# Side-chain changes in a minibinder against an HxlR-type helix-turn-helix protein

The target, an HTH hxlR-type domain-containing protein, was represented by this sequence: MLIIRDLMVRGYKTFKEFQESGEGISTNILADRLQKLEAGKIILREPEETDGRKINYRLTERGIDLAPVLLELLLWSAKHEQTGAPCELMAQMASNREAVLAETHRRWKDRDPNPLLPPFSSKSSSH

The starting design was a 70-residue minibinder: SYYSEEQLRSMEFVLRLLAETIRDVRRIIRDRKGRGEDASGQERYLAEVEHIHRLLHALIDRVQREYAAQ

Modelled complex:
Amino acid sequence: MLIIRDLMVRGYKTFKEFQESGEGISTNILADRLQKLEAGKIILREPEETDGRKINYRLTERGIDLAPVLLELLLWSAKHEQTGAPCELMAQMASNREAVLAETHRRWKDRDPNPLLPPFSSKSSSH
Amino acid sequence: SYYSEEQLRSMEFVLRLLAETIRDVRRIIRDRKGRGEDASGQERYLAEVEHIHRLLHALIDRVQREYAAQ
Repeated sequence: MLIIRDLMVRGYKTFKEFQESGEGISTNILADRLQKLEAGKIILREPEETDGRKINYRLTERGIDLAPVLLELLLWSAKHEQTGAPCELMAQMASNREAVLAETHRRWKDRDPNPLLPPFSSKSSSH
Repeated sequence: SYYSEEQLRSMEFVLRLLAETIRDVRRIIRDRKGRGEDASGQERYLAEVEHIHRLLHALIDRVQREYAAQ
């Protein structure tokens, strides 16, 4: 789930990025989890377009289908736990689930590298 | 919220991987402490994974109960 979060929300795609996001995780555990996620068809490996020796990880169709699950876990944690999460951002996401999921899917499909922080404004809902 | 059977299968797969990760990290912590090494980084990572595992497990249980009630 943490790797799926990093792929989906943080725009991470490399082994090094995943390793640096997880304090205390061993290289062997990370490699094993990535291999099992790939075997389960949740992620795939791609050679980088500009340097074929570099490997990027990407969510599959099955992988991106977990976006509603991740969103509900995030919103549940923010509602029931005292986190440092911005209350207005969490409330906007909770009120706009369909828009958040649609933007998440668009970014995945279009390979948009920008992190998923939905910029909500009053004008985005008027159309 | 309603999830498809395919999504539920994917959630269950991820839950199993989280359980495996918990087991493996607990073993690493035990081994490091047995060698007198600091394991605080692994303990913080374990707490995060255990938290996610509990949340995902509760969500799966809720969804399964909703199916059974229909």

The binder laid two helices across a mostly helical site. Helix 1 ran from target residues R62, L66 and V69, past L37, to a charged patch formed by D32, R33 and K36. Helix 2 reached from the target's loop around G24, across M1, L2 and R5, to W76 and E81.

All structures and binding effects described here were computed, not measured. Each step was compared with the baseline, the best design up to that point.

## The hydrophobic centre and its flanks

In step 1, binding to the target probably improved for the I52W variant. Isoleucine 52, on binder helix 2, had rested against target M1 and L2. Tryptophan kept these contacts and also reached L70, L73 and L74, while binder L59 gained a contact with target L73. The broad indole ring presumably filled a hydrophobic space that isoleucine was too small to occupy. I52W entered the baseline.

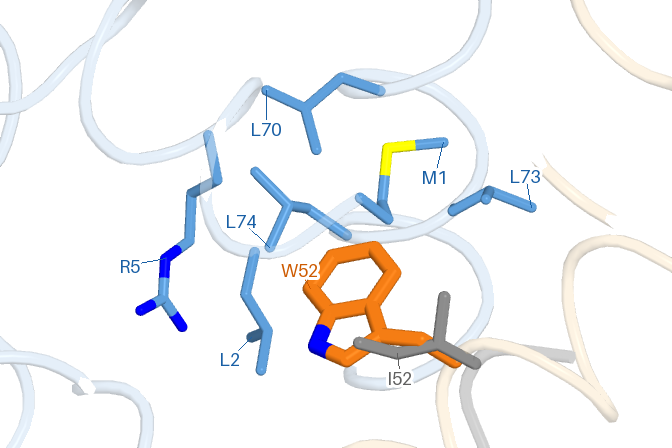
The I52W change, with the old side chain in gray, the new one in orange, and target M1, L2, L70, L73 and L74 in blue. The close-ups each come from a single predicted structure, whose polar contacts are dashed; a bond that most other predictions lack is treated as absent in the text.

In step 2, the binder was altered by Y3F, T21R and L59V, and its predicted grip was greatly loosened. Y3, in the binder's opening loop, had lain against target P68 and V69. T21 on helix 1 had made a hydrogen bond to target R33, and L59 on helix 2 had touched L73. The variant could not be placed reliably on the target, so its contacts were unknown. An arginine facing R33 may have caused repulsion, but no single change could be blamed. All three were discarded.

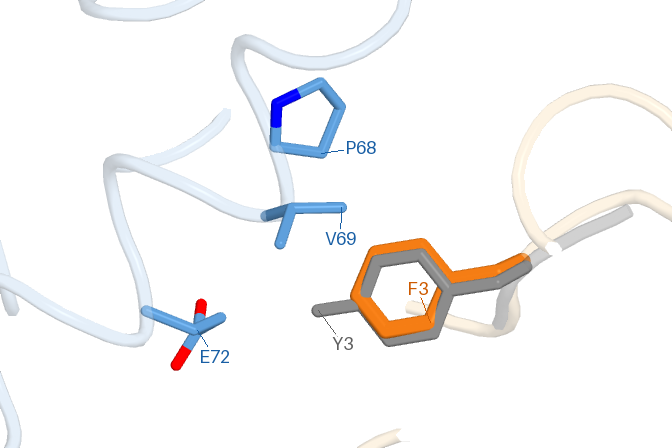
The Y3F change beside target P68, V69 and E72.

## The polar contacts at target G24 and E81

Bearing V25Q and G41A, the binder of step 3 was predicted to bind more strongly. Valine 25 on helix 1 had only grazed target I29, whereas glutamine formed a hydrogen bond to the backbone of target G24. On helix 2, alanine 41 settled against target E23, which glycine had scarcely reached, and binder Y45 gained a contact with G24. Together the changes appeared to secure the target loop, and both were carried forward.

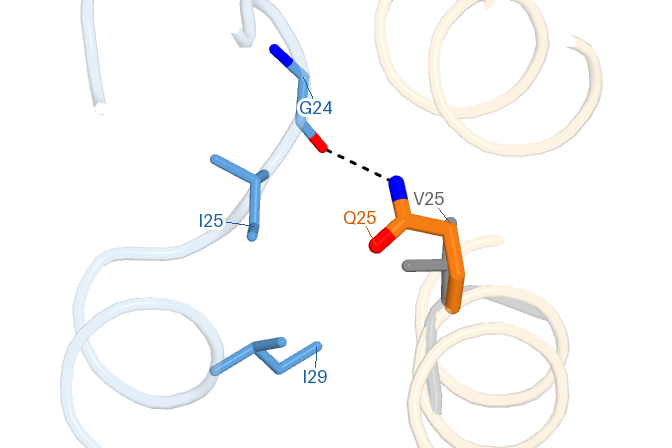
The V25Q change with target G24, I25 and I29.

In step 4, the H51N change on helix 2 did not appreciably alter the computed affinity. Histidine had made hydrogen bonds to target S77 and E81 and had leaned against E81. The smaller asparagine kept only the bond to E81, which suggested that the other contacts added little. The baseline retained H51.

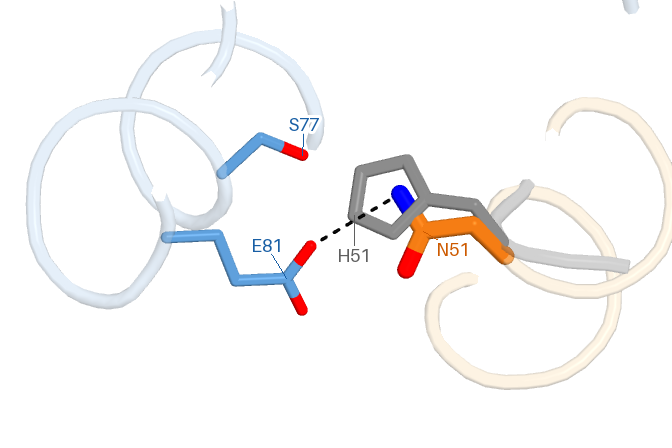
The H51N change opposite target S77 and E81.

For the Q25N variant of step 5, predicted binding deteriorated. Asparagine carries the same amide as glutamine on a chain one methylene shorter. It lost the hydrogen bond to the backbone of target G24 and merely brushed G24 and I29. Like valine before it, it seemed unable to span the gap to the loop, and Q25 stayed.

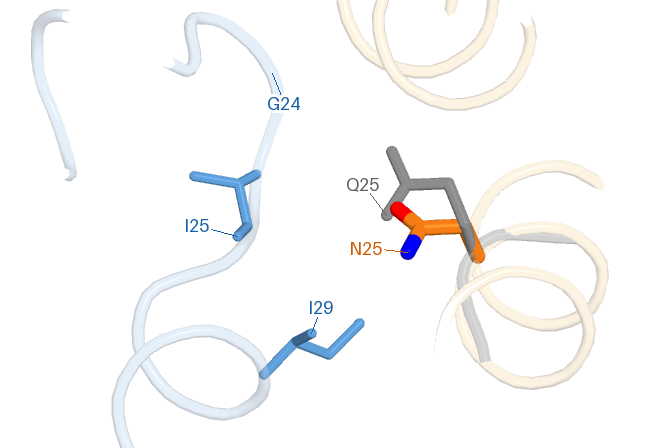
The Q25N change near target G24, I25 and I29.

In step 6, the binder was altered by H51F and Q64R, and its modelled grip remained much as it was. Phenylalanine 51 lay against target S77 but could not make histidine's hydrogen bonds to S77 and E81. Position 64, late in helix 2, had no lasting target contact in either form, while binder Q7 gained packing against target D65. Polar bonds at position 51 thus seemed replaceable. Neither change was kept.

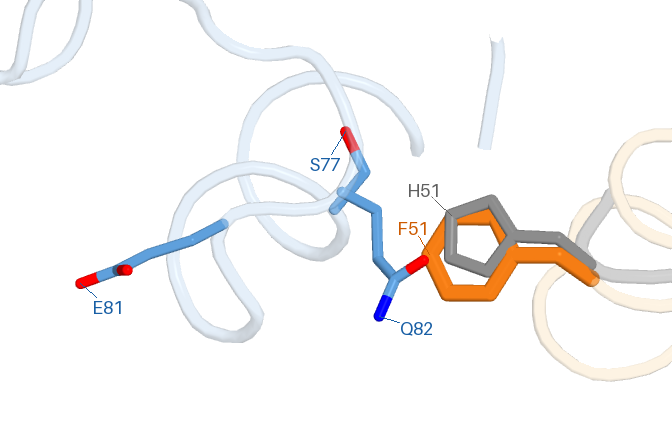
The H51F change with target S77, E81 and Q82.

## The target surface from R62 to W76

Bearing L55F on helix 2, the binder of step 7 was expected to bind with about the same strength. Leucine had touched target L73 and W76, and phenylalanine added E72. Elsewhere, binder Q7 and H51 gained packing against target D65 and S77, respectively, but binder V14 and L56 lost theirs against I4 and L73. Gains and losses may have cancelled, and L55 remained.

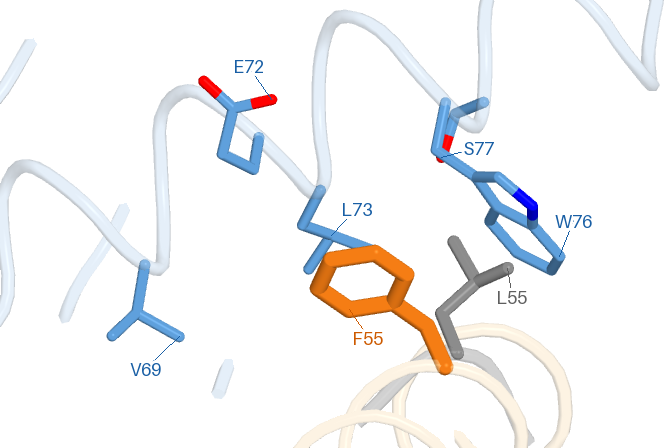
The L55F change among target E72, L73 and W76.

In step 8, L55F combined with R62N left the predicted affinity essentially unaltered. Phenylalanine made the same contacts as in step 7, again with packing gained and lost elsewhere. The binder's own R62, on helix 2, had formed a salt bridge with target E72, whereas asparagine found no regular partner. Since L55F alone had been neutral, this bridge apparently contributed little, as is common for ion pairs exposed to water. The baseline stood.

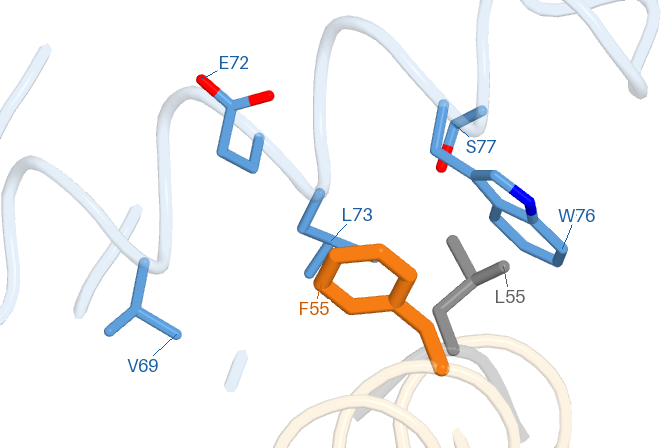
The L55F change of step 8, with target V69, E72, L73, W76 and S77.

For the variant of step 9, with S10Q and I28E on helix 1, binding probably persisted unchanged. Serine 10 had made a hydrogen bond to target R62 and touched L66. Glutamine bonded to the backbone of that arginine and lay against both residues. Glutamate 28 gave up isoleucine's contact with target I29. Either both effects were small or they offset one another, and neither change was adopted.

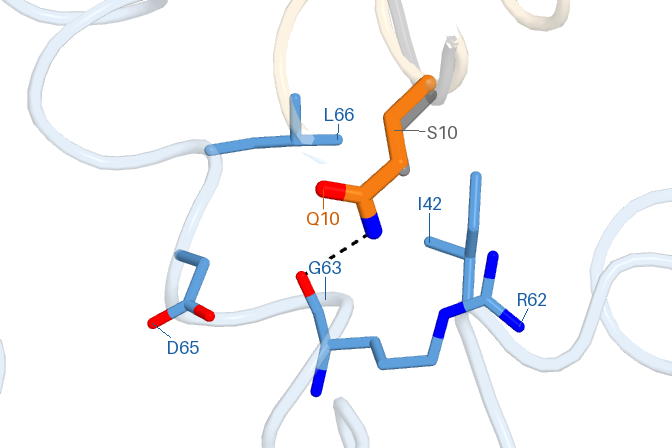
The S10Q change beside target R62, D65 and L66.

## The target's N-terminus, glycine-containing loop and neighbouring helices

In step 10, the binder was altered by Y45Q and E48A on helix 2, and its predicted grip was thereby loosened. Tyrosine 45 had covered target L2, G22, G24 and I25, but glutamine reached only G24 and I25. Alanine 48 lost both glutamate's salt bridge to target R5 and its contact with L2. Binder V14 and A41 also parted from target M1 and E23. Lost aromatic surface, lost charge pairing or both could have been responsible, and the pair was dropped.

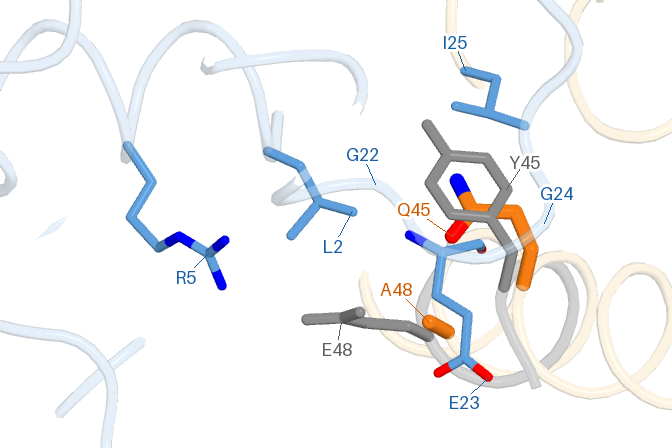
The Y45Q and E48A changes with target L2, R5, G22, G24 and I25.

Bearing A41M and L55V, the binder of step 11 bound with roughly unchanged computed strength. Methionine 41, although larger than alanine, gave up close contact with target E23 and only skimmed the loop. Valine 55 still met target L73 and W76. The baseline was retained, but the result hinted that alanine's packing had been the lesser part of the gain in step 3.

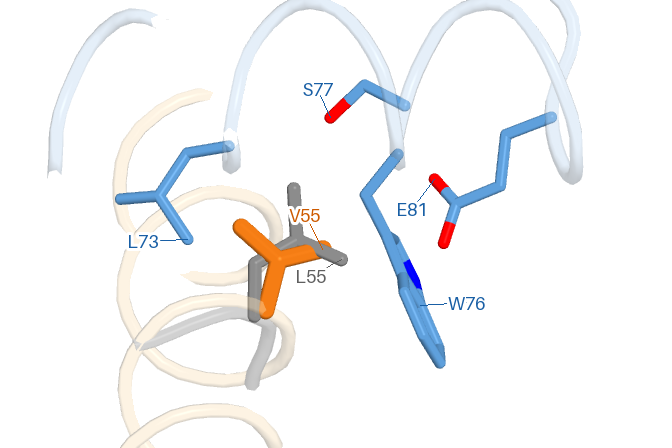
The L55V change near target L73, W76 and S77.

In step 12, the D24S, Q25K and R62A changes sharply decreased the predicted affinity. Aspartate 24 on helix 1 had paired with target R33 and rested against I29, while serine lost the salt bridge and hardly reached I29. Lysine 25 preserved the bond to the target's G24 backbone, and alanine 62 lost the bridge to E72. Binder Y45 also withdrew from target G22 and G24, and E20 lost a backbone hydrogen bond with R33, although T21 gained packing there. Because the E72 bridge had seemed dispensable in step 8, D24S and Q25K were the likelier causes. None of the changes was kept.

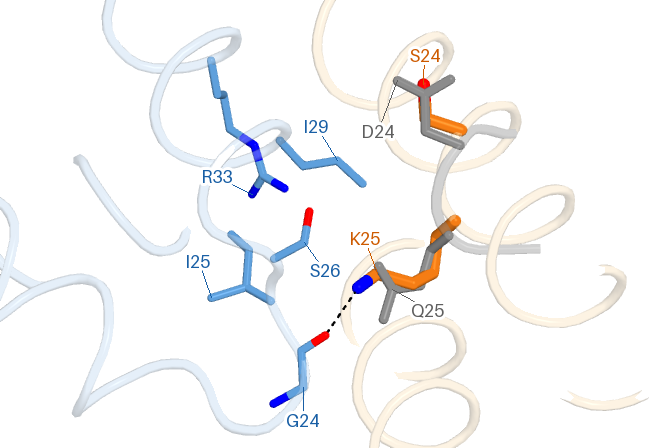
The Q25K and D24S changes facing target G24, I25, I29 and R33.

## The charged patch and the adjoining hydrophobic surfaces

For the S10Y, E20Y and E48T variant of step 13, predicted binding deteriorated severely. In the baseline, E20 on helix 1 had lain against target R33 and formed a salt bridge with K36, though close to the like-charged D32. Binder S10 had bonded to target R62, and E48 had paired with R5. No dependable complex emerged for the variant, so crowding by the tyrosines and loss of the salt bridges remained conjectures. It was set aside.

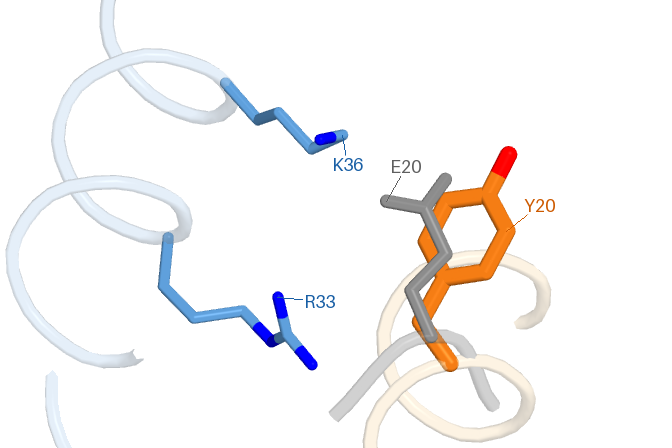
The E20Y change beside target R33 and K36.

In step 14, the binder was altered by L17I and Q42S, and its expected grip stayed about the same. Isoleucine 17 on helix 1 met target K36 and L37 just as leucine had, so either branching pattern appeared to fit. Serine 42 on helix 2 retained only a glancing contact with target G24, where glutamine had packed, and binder A41 again lost E23 without evident cost. The baseline did not change.

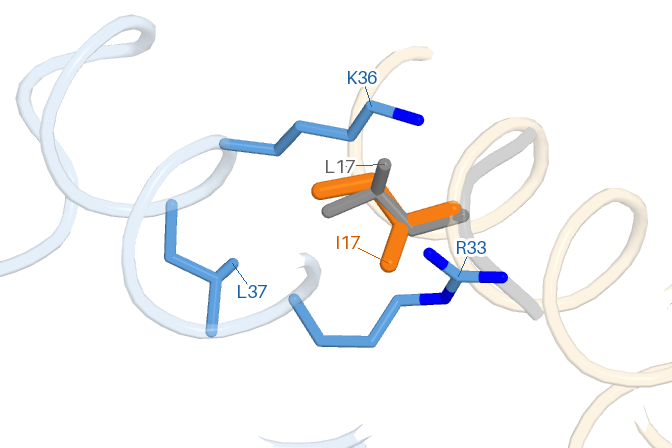
The L17I change with target R33, K36 and L37.

Bearing Q42T and W52L, the binder of step 15 was predicted to bind less strongly. Leucine 52 touched only target M1 and L2, as the original isoleucine had, and fell short of L70, L73 and L74. Binder V14 also lost target I4. Threonine 42 weakened the contact with target G24, but serine had done likewise in step 14 without apparent harm. Loss of the indole ring was therefore the probable cause, and both changes were rejected.

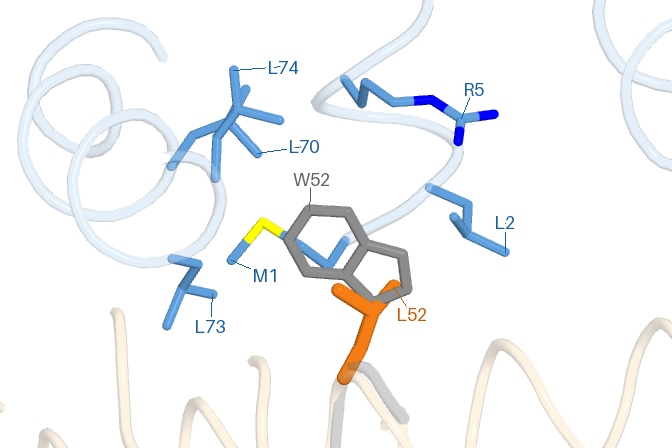
The W52L change among target M1, L2, L70, L73 and L74.

In step 16, the E20Y, R44E and L55A changes decreased the modelled affinity. Tyrosine 20 kept the backbone hydrogen bond with target R33 but lost the packing there and the bridge to K36. On helix 2, R44E removed a salt bridge to target E23, perhaps replacing attraction with repulsion, and alanine 55 reached target W76 but no longer L73. Binder A41 lost E23, while H51 gained packing against S77. Every changed position had given something up, so the cost could not be assigned to one. The baseline was kept.

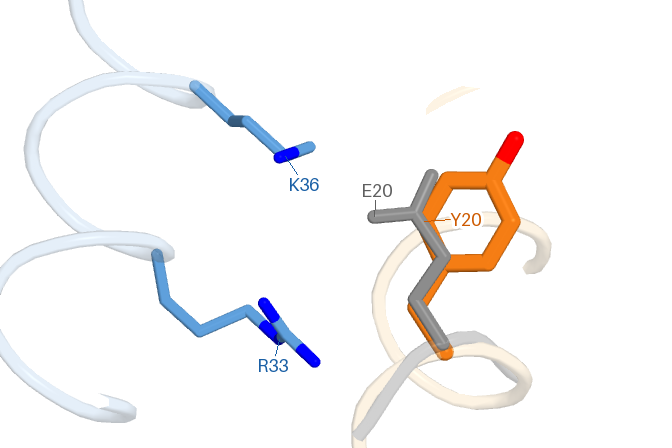
The E20Y change of step 16, with target R33 and K36.

For the Y2A, E5R and E20L variant of step 17, predicted binding improved. Binder position 2, in the opening loop, and position 5, on helix 1, made no persistent target contact before or after. Leucine 20 gave up glutamate's salt bridge and backbone hydrogen bond and lay against target R33 and K36, whose long side chains have nonpolar stems. It also removed a negative charge near target D32. Tyrosine had removed that charge in step 16 without such packing, so relief of repulsion and a close fit may both have mattered. Elsewhere, binder Q7 gained packing against target D65, and Y45 lost L2. E20L was the most plausible source of the gain, although it was never tested alone. All three changes were carried forward.

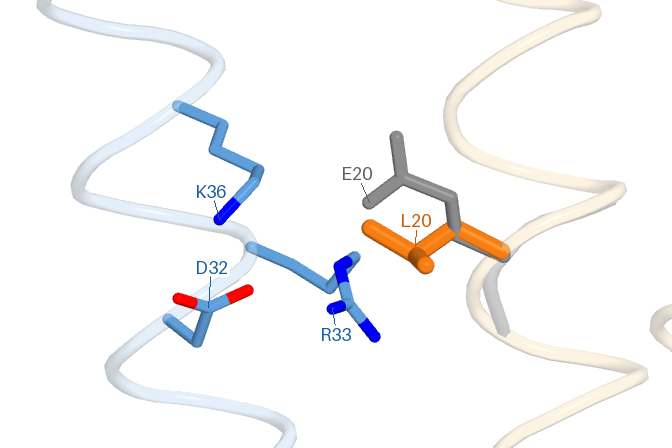
The E20L change next to target D32, R33 and K36.

## The interface as a whole

The best design came from step 17. It carried Y2A, E5R, E20L, V25Q, G41A and I52W, and was predicted to bind far better than the start.

Its sequence was: SAYSREQLRSMEFVLRLLALTIRDQRRIIRDRKGRGEDASAQERYLAEVEHWHRLLHALIDRVQREYAAQ

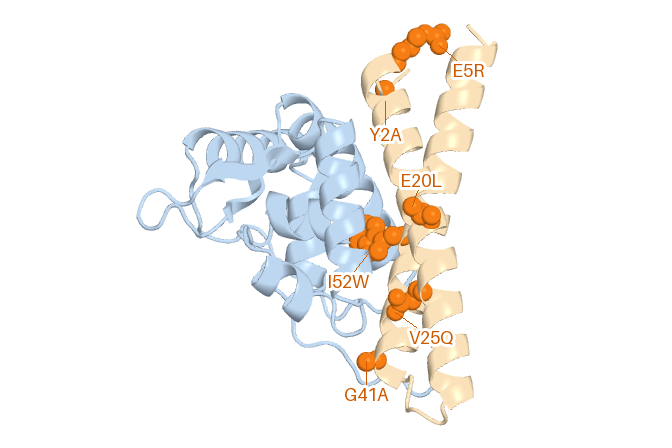
The final complex, with the target in pale blue, the binder in pale orange and the side chains that differ from the start as orange spheres.

The predictions most clearly favored tryptophan at binder position 52, large enough to reach target L70, L73 and L74, and glutamine at 25, long enough to bond to the backbone of target G24. Less directly, they favored leucine at 20 against target R33 and K36. Combined changes also argued for keeping an aromatic residue at binder position 45, acidic residues at 24 and 48 opposite target R33 and R5, and perhaps arginine at 44 opposite E23. Binder M11, F13, V14 and L18 supplied further hydrophobic contacts but were never varied.

The models tolerated asparagine or phenylalanine at binder position 51, isoleucine at 17, valine or phenylalanine at 55, and loss of the salt bridge at 62. They disfavored smaller aliphatic residues at 52 and a shorter amide at 25. Arginine at 21, lysine at 25, tyrosine at 10 or 20 and alanine at 55 appeared only in poorer combinations, so the predictions counselled caution with them without isolating their effects.